Target, the bacterial hydroxyphenylacetyl-CoA thioesterase PaaI: MFDRDTASKALGIELLDAGNGEATLRMRVTGDMLNGHAMTHGGYVFMLADTAFACACNSHGPVTVAAGADISFVRPTKAGDVLMAYAKERVTRGRSGLYDVTVTCEGDVVAEFRGRSRTIGERAS

Starting binder, an 80-residue minibinder: SSEIDKLLDKAKDYILEGKFDEARETLKEAAKLDPYLAEFFEVLDKFYQKAKSDEGKRFVLSLIFKMFAALTGHEYYMPQ

Computed backbone of the complex, before any changes:
Amino acid sequence: MFDRDTASKALGIELLDAGNGEATLRMRVTGDMLNGHAMTHGGYVFMLADTAFACACNSHGPVTVAAGADISFVRPTKAGDVLMAYAKERVTRGRSGLYDVTVTCEGDVVAEFRGRSRTIGERAS
Amino acid sequence: SSEIDKLLDKAKDYILEGKFDEARETLKEAAKLDPYLAEFFEVLDKFYQKAKSDEGKRFVLSLIFKMFAALTGHEYYMPQ
């Protein structure tokens, strides 16, 4: 149903690497992403983290959906900043998975995201 | 809150049913109950206004829903 590549292109989100329950993404903050204080709206940071989570949890092949998430915004960013999102699988048990996404700017943590996943597609036997 | 949880469940059902305008209005109602949610609704709703296809509308509304759920600790299943 949803076309992730179209959304990623609209936001300037670049997939750098994905596989084995991990994903690395990048997004440059543009002026269009700023609030009235010239800081990045948290919604864009969330979109980056959620995309990284989706890439990581689907990197195994079987269709996997989101079952919940938490996000903490640690510090603001501004136009011109390059945000990196690092998604990492923490544990899988049956069809359930837990993933952390750390968003950084110049190595400093900008946000922490934890996603819970559920595999609904057929696994290879 | 229980009221926000009910609105999020309702919005999820509208999204899954393809009733996108109804979903948007329901998410807007939820945003009125919490200024923090309202801030993020304002940002993400701009993308809904630009979406021209059902797929684009579903994506944006699902993203707003997931954001609200994350901020409020609401549990759900949502196709990605």

All structures and binding changes here come from computational prediction, not from the lab.

## Variant 1: E55R and Q80P

Problem: The binder's Glu55, in helix 4, only grazes target Phe2. Its terminal Gln80 rests on target Ala54 and Val65 and hydrogen-bonds to Asn58. Do E55R and Q80P improve predicted binding?

Solution: No, it stays about the same, so the starting design remains the running best. Arg55 finds no lasting partner, Pro80 lies against target Ile120, and binder Met78 loses its backbone hydrogen bond to target Ala66. The tail seems able to rearrange at little cost.

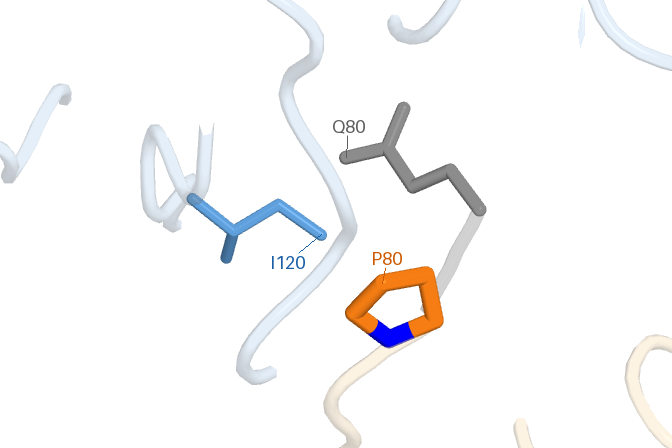
Q80P beside target Ile120, with the old binder laid onto the new pose, the old side chain gray, the new one orange and the target blue. In every panel, a dashed line is a polar contact in that particular model; only those that persist from model to model count as bonds in the text.

## Variant 2: F40H and K66M

Problem: Binder Phe40, in helix 3, covers target Gly42, Gly43 and Phe73. Binder Lys66, in helix 4, lies on target Phe46 and forms a salt bridge with Asp50. Where does the F40H/K66M variant stand against the running best?

Solution: Behind it in predicted binding, and both substitutions are dropped. The model cannot place this binder with confidence. Methionine cannot form the salt bridge, and histidine is smaller and more polar than phenylalanine, so either could be responsible.

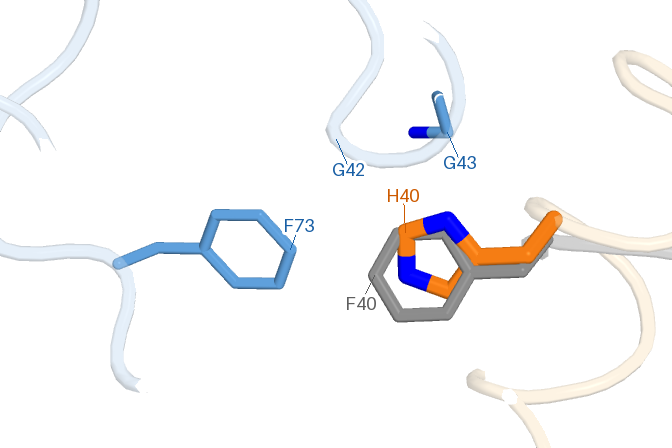
F40H with target Gly42, Gly43 and Phe73.

## Variant 3: Y77E

Problem: Tyr77, in the binder's tail loop, leans on target Arg118. Is Y77E predicted to raise affinity?

Solution: No, computed affinity is about unchanged, and Tyr77 stays. Glu77 forms a salt bridge with Arg118, which may simply make up for the lost ring packing.

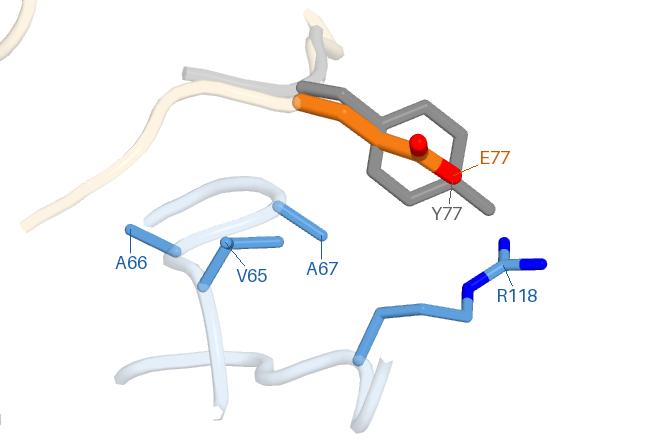
Y77E with target Val65, Ala66, Ala67 and Arg118.

## Variant 4: M78L

Problem: Binder Met78, also in the tail, shares a backbone hydrogen bond with Ala66 in a target strand. Does the M78L variant bind more tightly in the model?

Solution: No, predicted binding is essentially unchanged, and Met78 stays. Leu78 only brushes target Val65 and Ala66. As in variant 1, the backbone bond appears dispensable.

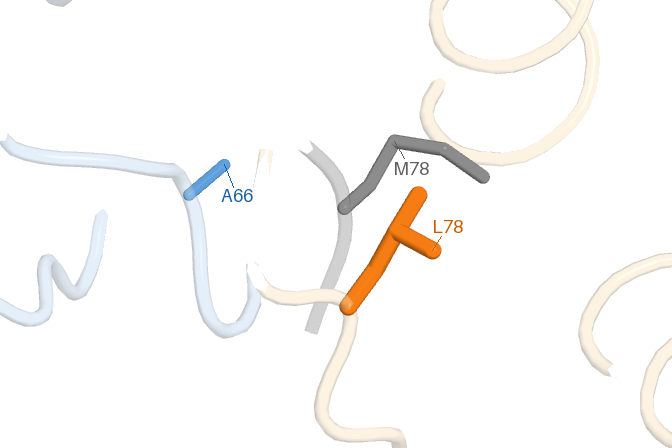
M78L with target Ala66.

## Variant 5: F47H

Problem: Binder Phe47, in helix 3, sits against the target's helical residues Leu11, Tyr44 and Met47. Does F47H impair predicted binding?

Solution: No, it improves it, and F47H enters the running best. His47 both packs against target Tyr44 and hydrogen-bonds to it. A ring with polar nitrogens probably suits a tyrosine neighbour, which offers a hydroxyl as well as an aromatic face.

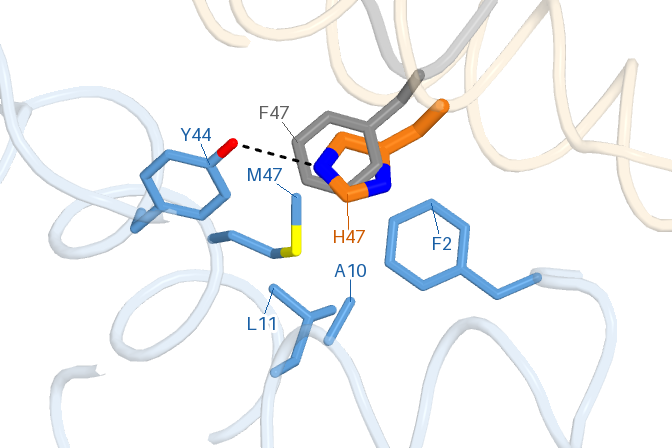
F47H with target Phe2, Ala10, Leu11, Tyr44 and Met47.

## Variant 6: Y76F

Problem: Tyr76, in the binder's tail, lies along target Ala66, Ala67 and Gly68. Does Y76F strengthen predicted binding?

Solution: No, it stays about the same, and Tyr76 is retained. Phe76 covers the same stretch, although binder Tyr77 slips off target Ala67. The hydroxyl seems to add little.

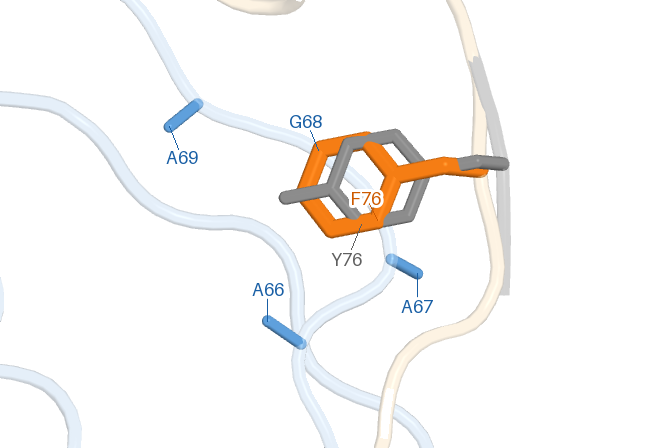
Y76F with target Ala66, Ala67, Gly68 and Ala69.

## Variant 7: F40Y

Problem: In the running best, binder Phe40 touches target His41, Gly42, Gly43 and Phe73. Where does F40Y place the design?

Solution: Ahead in predicted binding, so F40Y is carried forward. Tyr40 keeps His41 and the glycines but leaves Phe73. Binder Lys46 gains a hydrogen bond to the backbone of target Asp32, while binder Ala70 leaves target Ala69. The new hydroxyl shows no hydrogen bond to the target, so the benefit may come from a small shift in how helix 3 sits.

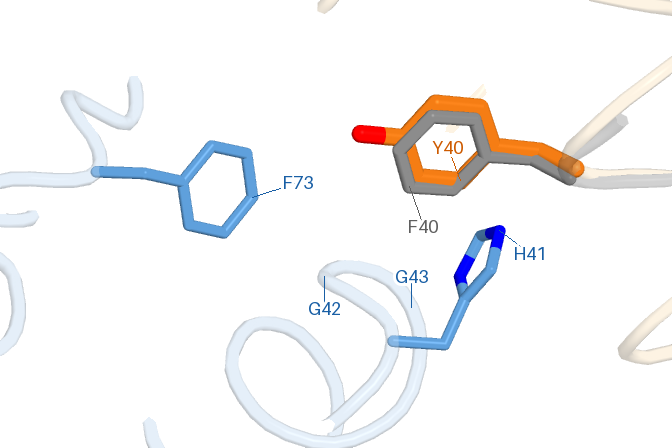
F40Y with target His41, Gly42, Gly43 and Phe73.

## Variant 8: F59Y

Problem: Binder Phe59, in helix 4, nestles among target Asp5, Ala7, Ser8 and Met47. Is F59Y a gain-of-affinity substitution in the model?

Solution: No, it reduces predicted affinity and is discarded. Tyr59 hydrogen-bonds to target Thr51 and keeps Ala7 and Ser8, but loses Asp5 and Met47. Accommodating the hydroxyl probably costs more packing than the bond repays.

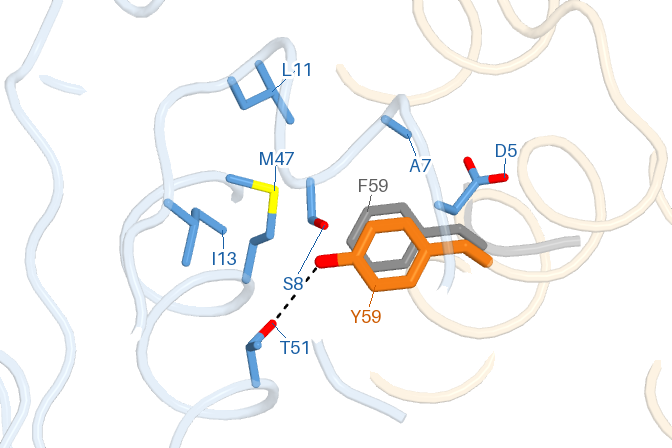
F59Y with target Asp5, Ala7, Ser8, Leu11, Ile13, Met47 and Thr51.

## Variant 9: V43A and G56V

Problem: Binder Val43, in helix 3, contacts target His41 and Tyr44, while binder Gly56, in helix 4, hardly reaches target Ala7. Does the V43A/G56V variant bind more tightly than the running best?

Solution: Yes, it is predicted to, and both substitutions are kept. Ala43 still touches His41, and its backbone hydrogen-bonds to Tyr44. Val56 rests on Ala7, and binder Met67 reaches target Gly43. Trimming one side chain may allow a closer approach while enlarging the other fills a gap, but their contributions cannot be separated.

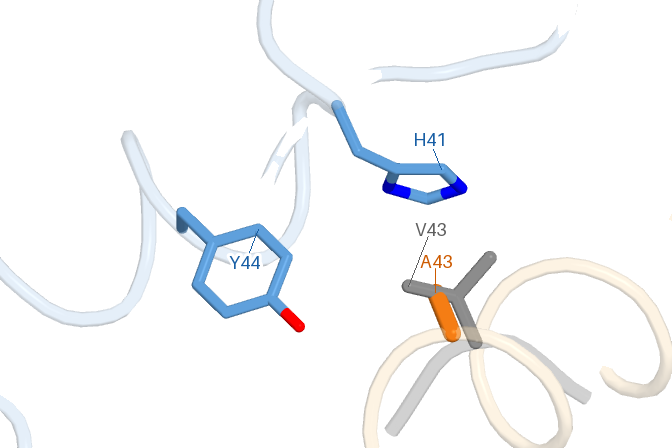
V43A with target His41 and Tyr44.

## Variant 10: V56T and L63F

Problem: Binder Val56 now meets target Ala7, and Leu63, further along helix 4, lies on target Phe46 and Met47. Do V56T and L63F impair predicted binding?

Solution: Yes, severely, and neither is kept. Thr56 scarcely touches Ala7, while Phe63 keeps the old contacts and extends to target Asp50. Binder Tyr76 gains a backbone hydrogen bond to target Ala67, but binder His47 and Pro79 lose contact with target Leu11 and Val65, respectively. Crowding at 63, polarity at 56, or both could be the cause.

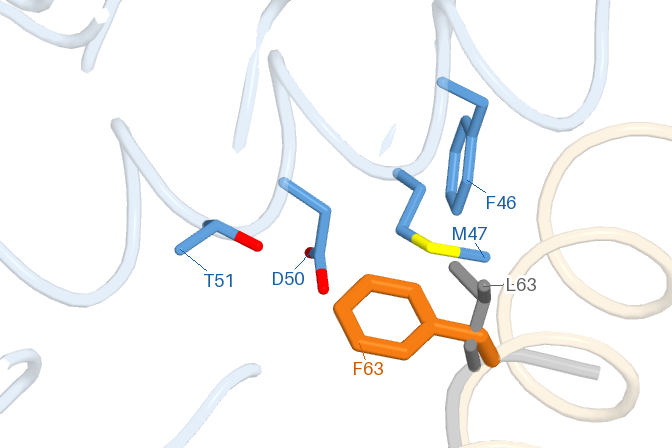
L63F with target Phe46, Met47, Asp50 and Thr51.

## Variant 11: Y76F on the updated binder

Problem: Binder Tyr76 still lies along target Ala66, Ala67 and Gly68. Does Y76F improve predicted binding in this background?

Solution: No, it is again about the same, and Tyr76 stays. Phe76 makes the same contacts, suggesting that either ring can cover these small residues.

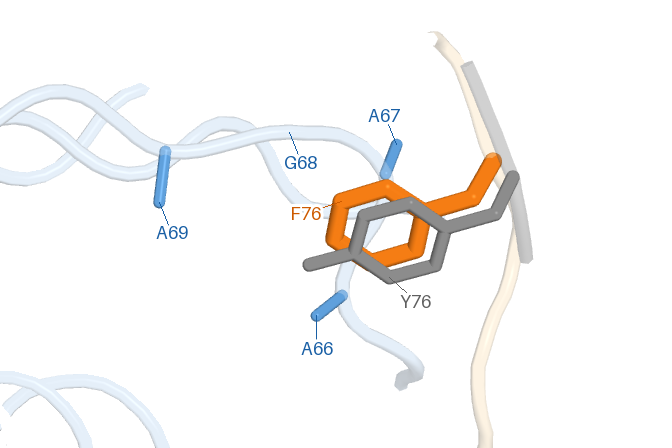
Y76F on the updated binder, with target Ala66, Ala67, Gly68 and Ala69.

## Variant 12: L63V

Problem: Binder Leu63 spans target Phe46 and Met47. Where does the L63V variant stand against the running best?

Solution: Level with it in the prediction, so Leu63 remains. Val63 keeps Met47 but no longer reaches Phe46, and binder Glu39 picks up target His41. A shorter nonpolar side chain appears to be enough here.

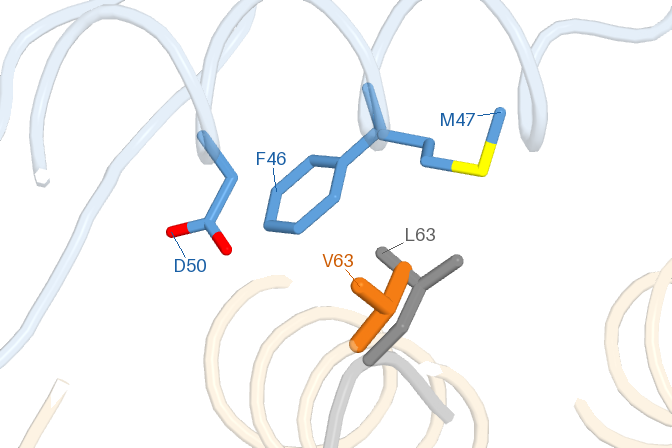
L63V with target Phe46, Met47 and Asp50.

## Variant 13: F59E and P79L

Problem: Binder Phe59 now contacts target Ala7, Ser8, Leu11 and Met47, and Pro79, in the tail, rests on target Val65. Do F59E and P79L raise predicted affinity?

Solution: No, they reduce it sharply and are dropped. Glu59 touches only Ala7, hydrogen-bonding to its backbone, and Leu79 has no stable contact. Binder Glu39 gains target His41, but binder Val56, Tyr77 and Gln80 lose target Ala7, Val65 and Ala66, respectively. A charge in a largely nonpolar site is a plausible cause, consistent with F59Y, though losing proline may also loosen the tail.

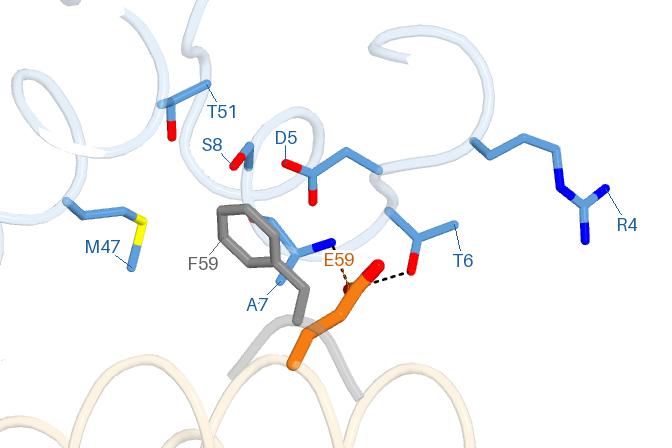
F59E with target Arg4, Asp5, Thr6, Ala7, Ser8, Met47 and Thr51.

## Variant 14: L63V and Q80N

Problem: Binder Leu63 lies on target Phe46 and Met47. Binder Gln80 now touches target Ala54, Val65 and Ala66, and its backbone hydrogen-bonds to target Arg4. Is the L63V/Q80N variant expected to bind more tightly?

Solution: No, predicted binding is essentially unchanged, and neither is adopted. Val63 behaves as before, with binder Glu39 again reaching target His41. Asn80 touches target Arg4 and Ala54 and hydrogen-bonds to the Thr64 backbone, apparently an even trade.

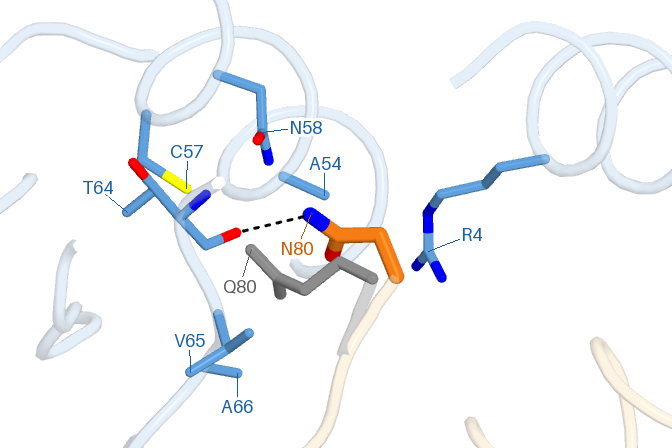
Q80N with target Arg4, Ala54, Cys57, Asn58, Thr64, Val65 and Ala66.

## Variant 15: Q80H

Problem: Binder Gln80 links target Arg4 with Ala54, Val65 and Ala66. Does Q80H impair predicted binding?

Solution: No, it is left about intact, and Gln80 stays. His80 keeps the packing, adds target Cys57 and exchanges the Arg4 hydrogen bond for one to the Ala66 backbone. The terminus seems to have several comparable ways to settle.

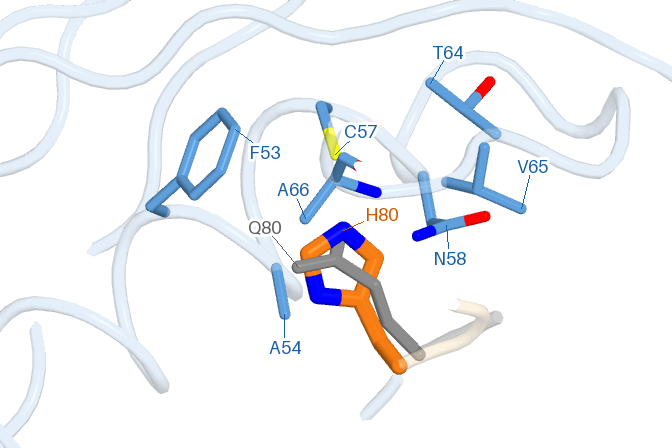
Q80H with target Phe53, Ala54, Cys57, Asn58, Thr64, Val65 and Ala66.

## Variant 16: K46A and Q80W

Problem: Binder Lys46, in helix 3, hydrogen-bonds to the backbone of target Asp32, and binder Gln80 retains the contacts just described. Do K46A and Q80W improve predicted binding?

Solution: No, it is far worse, and both are discarded. Ala46 has no lasting contact. Trp80 hydrogen-bonds to target Asp50 and spreads over Phe53, Ala54, Cys57 and Thr64 to Ala66. Binder Ala70 regains target Ala69, but binder Tyr40 and Tyr77 lose target His41 and Val65, respectively. Removing the lysine's anchor or wedging in a bulky ring could each unsettle the fit.

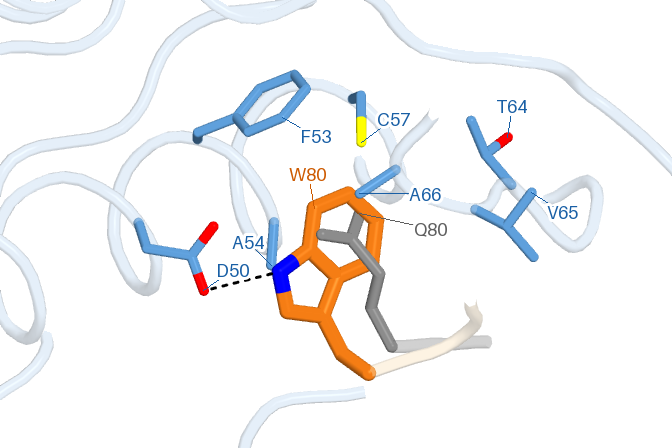
Q80W with target Asp50, Phe53, Ala54, Cys57, Thr64, Val65 and Ala66.

## What the predictions favor

The overall best is variant 9, carrying F40Y, V43A, F47H and G56V. Its modelled interface is confident, and its predicted binding is far better than that of the starting design.

Final sequence: SSEIDKLLDKAKDYILEGKFDEARETLKEAAKLDPYLAEYFEALDKHYQKAKSDEVKRFVLSLIFKMFAALTGHEYYMPQ

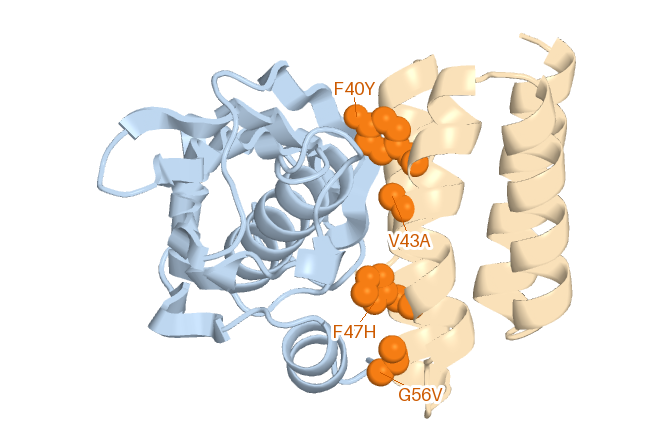
The final complex, with the target pale blue, the binder pale orange and the side chains that differ from the start as orange spheres.

On binder helix 3, the predictions favor tyrosine at 40 over target His41, Gly42 and Gly43, and histidine at 47 to pack against and hydrogen-bond with target Tyr44. A small alanine at 43 is favored together with valine at 56, on helix 4, against target Ala7.

Helix 4 otherwise calls for phenylalanine at 59, against target Ala7, Ser8, Leu11 and Met47, and leucine or valine at 63 over Met47. Binder Lys46 and Lys66, which reach target Asp32 and Asp50, are prudent to keep, although neither was changed alone.

The tail along target Val65 to Gly68 is more permissive. It accepts either tyrosine or phenylalanine at 76, glutamate at 77, leucine at 78, and asparagine or histidine at 80, with no predicted gain.

The clearest thing to avoid is added polarity at binder position 59. Histidine at 40, threonine at 56, phenylalanine at 63, leucine at 79 and tryptophan at 80 are suspect, but each was tried only alongside another substitution. On this target, a new hydrogen bond or salt bridge does not reliably improve predicted binding when it displaces existing packing.